# Editing a minibinder against a Nocardia DUF1942 protein

The starting design was a helical minibinder of 86 residues, and it could not be placed with confidence anywhere on its target, a DUF1942 domain-containing protein from Nocardia. The target sequence shown may be just one domain of that protein.

Target: MKKTIVAALTFTLMAFLANQADAQPAPPEPAPPAAPAAVDPTVRSGPLGTAIQVSNNGDMAVVIRPSDTAVAPREADDTVLVHEVTIQQMAGNPSLSPDLDMYLVTRDGEMIAPLEEVPGGLMAGPLEPGESRTGLVAFELQPNQAPKEIVYAPVEDDIQGTWTL

Starting design: SEEKKKDLKELTELLTDAVKTGDYDAFFDKMEEVAEKNKGKKGGSKKNLLIPVIAQGKKSPEFKESLKDPSTAEKLINKYRSFLAQ

Folding the sequences together gives this model.
């Protein structure tokens, strides 16, 4: 009996999602830059805006763009660089934890983890099939730190993507 | 090496204890020790991804709280396991 109820809920949800897809109106206005459906898996670095395919329990495409959103520094003399990060599931259930996977690298080679609790911050966790997720990732820099790049590096010696700043 | 295997075991035990007690000082102190004694070693990573994690762990109660989530803790374990495997 419990298994039958779970199956009915699953069918109802799938039917609801399919109906929403079918109900889409006429083609929208020119879309923003398409999700990286044609991501070149050999591209490992580029400027902001470059789509890079990375892997962590599955594959995802990552695009990092600058953001004008204001985020207050924790220290009065610091500056905060804010970026909009879009990730698109490509295969499996890739998982992202921004504070463990993403770093800003300074010109002196120091690595800086993102700020916690940024309003509109990129949500951590695995992506479901077809999911696209967008959110902010911010880095606080001391006055003597010069930004060079942002990296995706879920483990040591596994820098999978580099965005030059 | 046998020293790196011992460090891995000790880090994992200290993290396990820290999640239970809420006291992360011993864990991050050990992680800092490991990062320092393996700094600049030839054949390993030239970037040390443990340093920003240690800094965040010392400053951020929110980061420490997130380690109660098993999937987040597993990512941290994999990070220092990979570092020590170099």
């Amino acid at each position: 009996m419990k298994k039958t109820i779970v199956a009915a809920l699953t069918f109802t949800l799938m039917a609801f999602l399919a109906n929403q897809a079918d109900a889409q109106p006429a083609p929208p206005e020119p879309a923003p830059p398409a999700a990286p459906a044609a991501v070149d898996p050999t591209v490992r670095s580029g400027p902001l805006g470059t789509a890079i395919q990375v892997s962590n329990n599955g594959d995802m495409a990552v695009v990092i763009r600058p953001s004008d959103t204001a985020v207050a520094p924790r220290e009065a003399d610091d500056t905060v660089l804010v970026h909009e990060v879009t990730i698109q599931q490509m295969a499996g259930n890739p998982s992202l934890s921004p504070d463990l996977d993403m770093y800003l690298v300074t010109r002196d080679g120091e690595m800086i983890a993102p700020l916690e609790e940024v309003p509109g911050g990129l949500m951590a966790g695995p992506l479901e099939p077809g999911e696209s997720r967008t959110g902010l990732v911010a880095f606080e820099l001391q006055p003597n730190q010069a930004p060079k790049e942002i990296v995706y590096a879920p483990v040591e010696d596994d820098i999978q993507g580099t965005w030059t700043l | 090496s046998e020293e790196k295997k011992k460090d891995l075991k000790e880090l994992t035990e200290l993290l396990t204890d820290a999640v239970k007690t809420g006291d992360y000082d011993a864990f991050f102190d050990k992680m800092e020790e490991v990062a320092e004694k393996n700094k600049g070693k030839k054949g390993g990573s030239k970037k040390n991804l443990l340093i920003p994690v240690i800094a965040q762990g010392k400053k951020s109660p929110e980061f420490k709280e997130s380690l109660k989530d098993p999937s987040t803790a597993e990512k941290l374990i994999n990070k220092y396991r990979s570092f020590l495997a170099q």

Every structure here, and the effect of every edit, was computed by a prediction model rather than measured. Each trial was compared with the parent, the best design up to that point. Edited positions always belong to the binder.

## Trial 1: E62S/T72I

Glu62 in helix 4 became serine, and Thr72 in helix 5 became isoleucine. Without a defined pose, neither had known contacts. Predicted affinity was higher, and this variant became the parent.

The binder now had a pose, with Ser62 hydrogen-bonding to target Glu117 through backbone and side chain, and Ile72 resting against target Ser97. Removing a negative charge near Glu117 and adding nonpolar surface could each have helped, but the trial did not separate them.

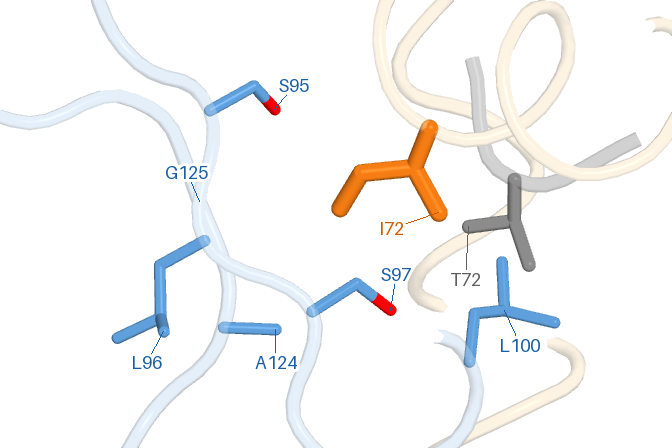
T72I near target Ser95, Ser97 and Leu100, with the old side chain gray, the new one orange and target residues blue. Each close-up shows one of several predicted models, with close polar atoms joined by dashes; the description keeps to bonds found in a majority of the models.

## Trial 2: S60H/S71N

Ser60, in a loop, lay against target Glu116 and hydrogen-bonded to Glu117, while Ser71 in helix 5 hydrogen-bonded to target Ser95. Changing them to histidine and asparagine was predicted to be strongly deleterious.

No reliable pose remained. Either larger side chain might have disrupted a close polar contact.

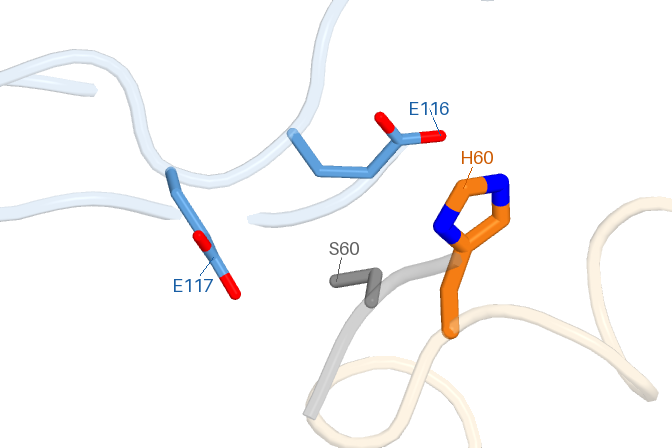
S60H beside target Glu116 and Glu117.

## Trial 3: L49F/L76A

Leu49 in helix 3 touched target Tyr103, Met111, Ala153, Val155 and Glu156, with a backbone hydrogen bond to the last. Leu76 in helix 5 contacted target Leu100. With phenylalanine at 49 and alanine at 76, the design was predicted to bind far more weakly.

Its placement became uncertain. The ring may have crowded one hydrophobic patch, or alanine may have left the other uncovered.

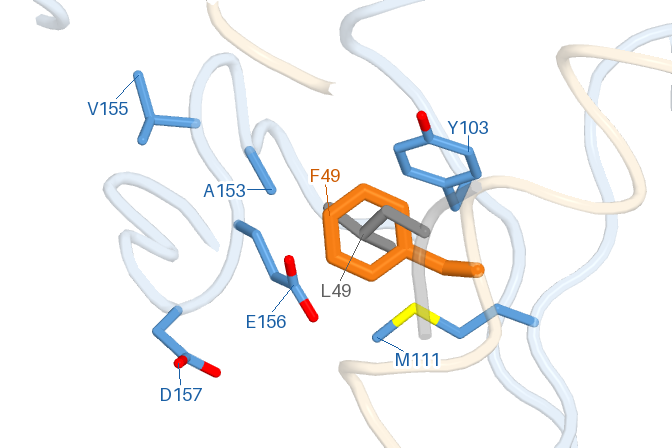
L49F among target Tyr103, Met111, Ala153, Val155 and Glu156.

## Trial 4: S62A

This edit removed the hydroxyl of Ser62, the helix 4 residue hydrogen-bonded to target Glu117. It was computed to be unfavorable.

Ala62 still touched Glu117, but without hydrogen bonds. The hydroxyl probably mattered because a carboxylate needs donors, which a methyl group cannot supply.

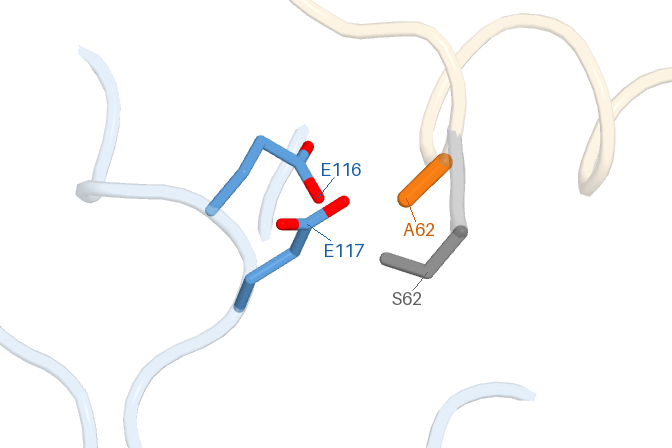
S62A next to target Glu116 and Glu117.

## Trial 5: Q56H/P61Y

Gln56 in helix 3 leaned on target Ala113 and hydrogen-bonded to the backbone of Pro114, while Pro61 in helix 4 only grazed target Glu117. Histidine and tyrosine took their places, and predicted affinity was lower.

The pose shifted. His56 hydrogen-bonded to the target's Asp99 backbone and touched Asp99 and Ala113, while Tyr61 brushed Glu116. Binder Ile51 took over from Leu49 against target Tyr103 and Met111, binder Ala55 met Ala113, and binder Pro52 left Tyr103. The new arrangement apparently fitted less well, though neither edit could be singled out.

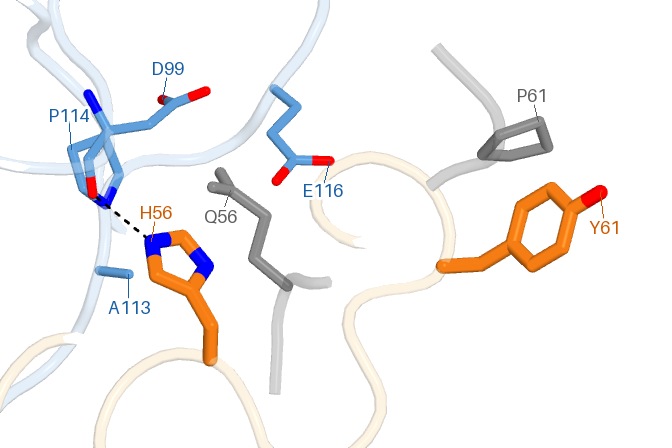
Q56H/P61Y near target Asp99, Ala113, Pro114 and Glu116, with the old binder laid onto the new pose.

## Trial 6: F63Y

Phe63 in helix 4 sat against Asp99 and Leu100, in a helix of the target. Adding a hydroxyl to make tyrosine was computed to be highly unfavorable.

The variant had no dependable pose. The site may have lacked room for the hydroxyl, or a partner to repay the cost of burying it.

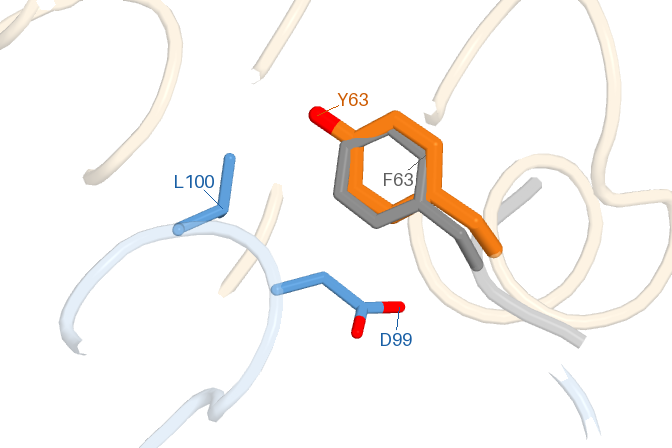
F63Y against target Asp99 and Leu100.

## Trial 7: I72L

Ile72, which rested on target Ser97 from helix 5, was exchanged for its isomer leucine. The variant was predicted to bind more weakly.

It could no longer be placed confidently. Because the two side chains are alike in size and hydrophobicity, the result suggested that shape mattered, perhaps isoleucine's branch close to the backbone.

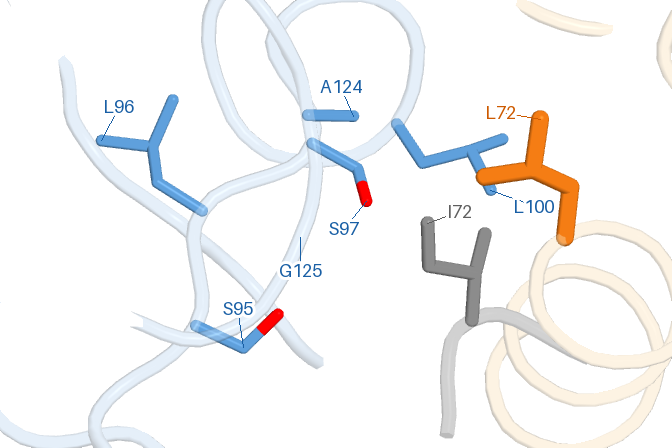
I72L near target Ser95, Leu96, Ser97 and Leu100.

## Trial 8: K75Y

Lys75 in helix 5 formed a salt bridge with target Asp101, hydrogen-bonded to the Ser95 backbone, and touched Ser95 and Ser97. With tyrosine there, predicted affinity was much lower.

A well-defined pose was lost. A stiff, neutral ring cannot replace a flexible chain ending in a positive charge, which this acidic site probably needed.

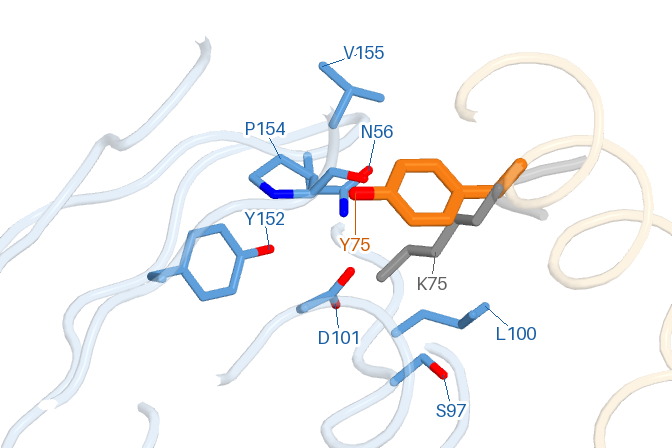
K75Y near target Asn56, Ser97 and Asp101, with the variant laid onto the earlier design's pose.

## Trial 9: V53Q

Val53 in helix 3 was another neighbor of target Leu100. Its replacement by glutamine was predicted to be severely deleterious.

The binder's position again became uncertain. A longer, polar side chain was presumably a poor match for leucine's nonpolar surface.

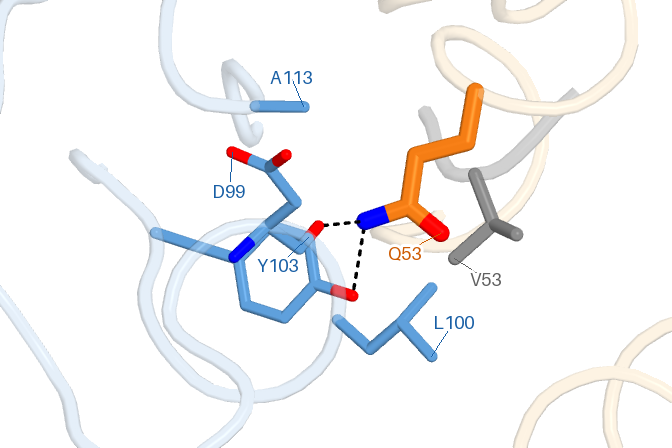
V53Q near target Asp99, Leu100 and Tyr103.

## Trial 10: F63L

Phe63, the ring against target Asp99 and Leu100, was changed to leucine. Predicted affinity was lower, though the drop was smaller than with tyrosine.

Leu63 kept the Leu100 contact but not the one with Asp99, and neighboring Ser62 lost its hydrogen bonds to target Glu117. The full ring may have helped hold helix 4 in position.

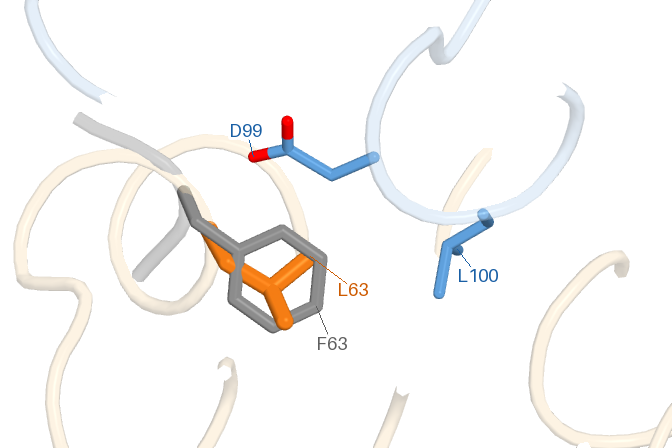
F63L beside target Asp99 and Leu100.

## Trial 11: K47S

Lys47, in a binder loop, made only glancing contact with target Glu156. Shortening it to serine was predicted to be beneficial, and the edit joined E62S/T72I in a new parent.

Ser47 was just as marginal a neighbor of Glu156, so the contacts did not explain the gain.

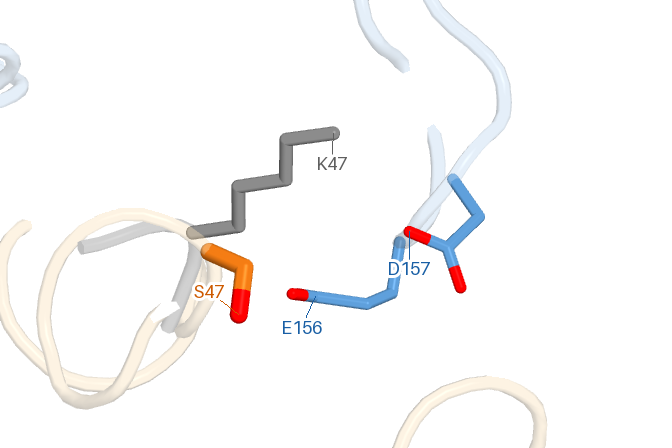
K47S near target Glu156 and Asp157.

## Trial 12: F63H

Histidine was tried in place of Phe63, which still lay against target Asp99 and Leu100. This design was predicted to bind much more weakly.

No trustworthy pose emerged. Both polar rings had now fared worse than leucine, suggesting that nonpolar character mattered more here than aromaticity alone.

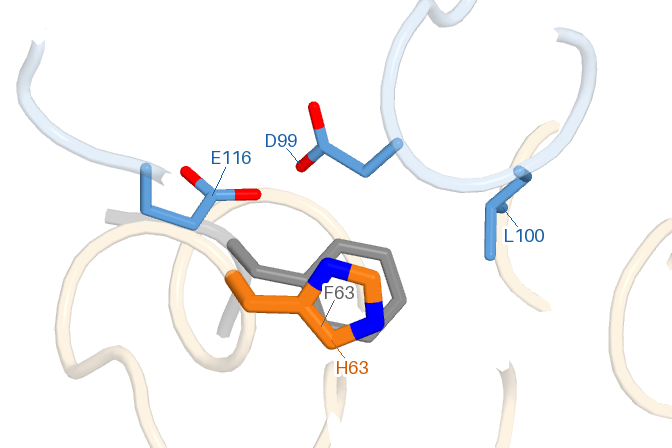
F63H near target Asp99, Leu100 and Glu116.

## Trial 13: F63L/S71D

Leucine again replaced Phe63 at target Asp99 and Leu100, and aspartate replaced Ser71, which in this parent only skimmed target Ser95 and Pro126. The pair was computed to be strongly unfavorable.

The pose became unreliable. F63L alone had cost less, so a negative charge near this acidic surface may have added to the damage, although the two trials had different parents.

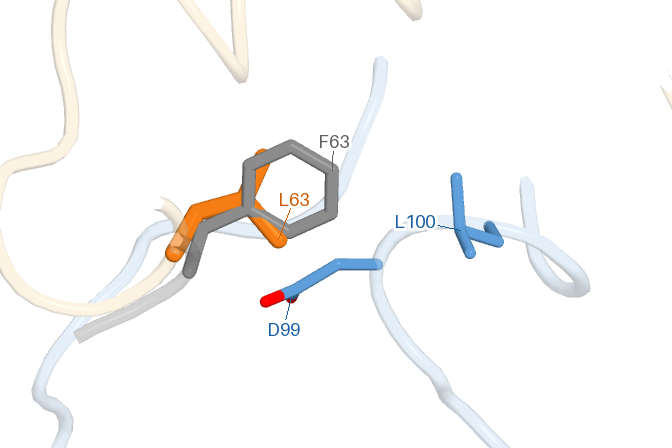
F63L at target Asp99 and Leu100, with the variant laid onto the earlier design's pose.

## Trial 14: S82N

Ser82 in helix 5, which touched target Val155, became asparagine. Predicted affinity fell.

Asn82 touched the same valine, leaving no clear explanation in the contacts.

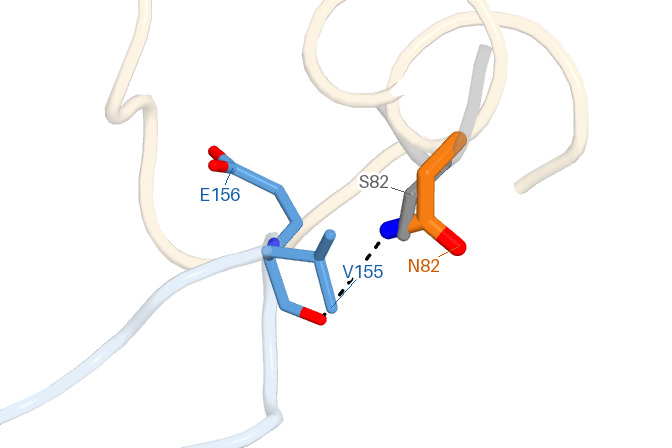
S82N beside target Val155 and Glu156.

## Trial 15: S71Q

Ser71, at the fringe of target Ser95 and Pro126, was lengthened to glutamine. The variant was predicted to bind far more tightly, and the edit was kept.

Gln71 lay against target Asn57 and Ser95, hydrogen-bonding to Asn57 and to the backbones of Asn93 and Ser95. Binder Asp69 and Lys75 gained hydrogen bonds to target Ser95 and Asn56, respectively, and binder Ser60 moved against Glu117. Meanwhile, binder Leu49 let go of Glu156, and Pro52 of Tyr103. Glutamine's neutral amide probably reached partners too distant for serine. Asparagine and aspartate are also shorter, but had been tried only alongside other edits.

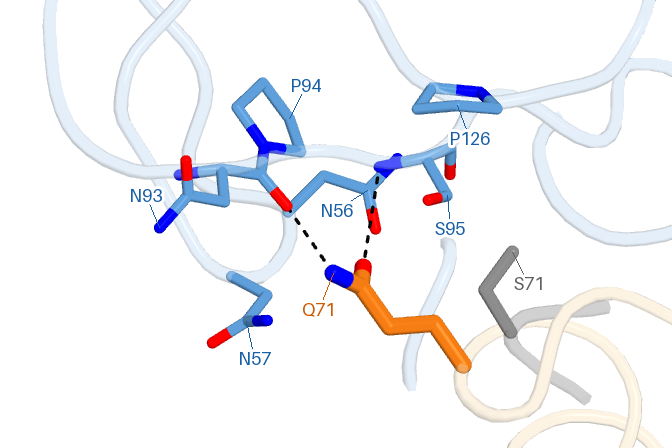
S71Q among target Asn56, Asn57, Asn93, Ser95 and Pro126.

## What this target wants from a binder

The best design carried K47S/E62S/S71Q/T72I. It had a confidently modelled interface and a much higher predicted affinity than the start.

Final design: SEEKKKDLKELTELLTDAVKTGDYDAFFDKMEEVAEKNKGKKGGSKSNLLIPVIAQGKKSPSFKESLKDPQIAEKLINKYRSFLAQ

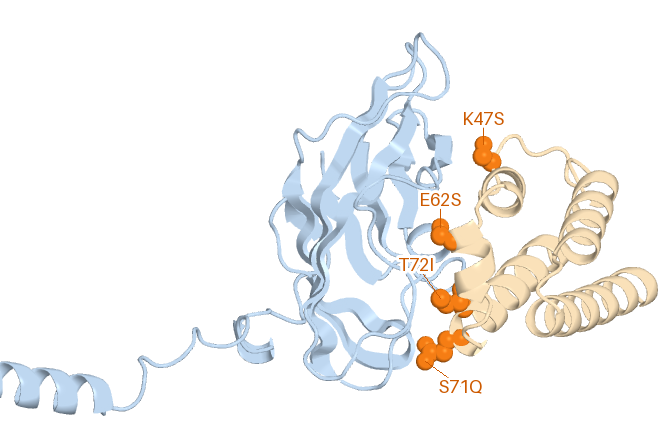
The whole final complex, with the target pale blue, the binder pale orange and side chains that differ from the start as orange spheres.

The predictions favored nonpolar side chains around target Leu100: phenylalanine at binder position 63, valine at 53 and, less certainly, leucine at 76. Binder Leu49 covered a second patch, from target Tyr103 to Met111, Ile112 and Ala113, while isoleucine was preferred to leucine at 72, against Ser95 and Ser97.

Around this core, they favored hydrogen-bond donors and positive charge. Binder Ser60 and Ser62 engaged the target's Glu116 and Glu117 loop, and Gln56 bonded to the backbone there. Binder Lys75 paired with target Asp101, and the unedited Lys79 with Glu156. At 71, a long, neutral amide linked target Asn57 to the Asn93 and Ser95 backbone, supported by binder Asp69. Serine was also preferred at 47 and 82, for unclear reasons.

The predictions argued against polar groups facing Leu100, against losing the hydroxyl at 62, and against trading the charge at 75 for a ring. Even conservative swaps such as F63Y and I72L lowered predicted affinity, so the fit appeared to depend on exact shape as well as chemistry.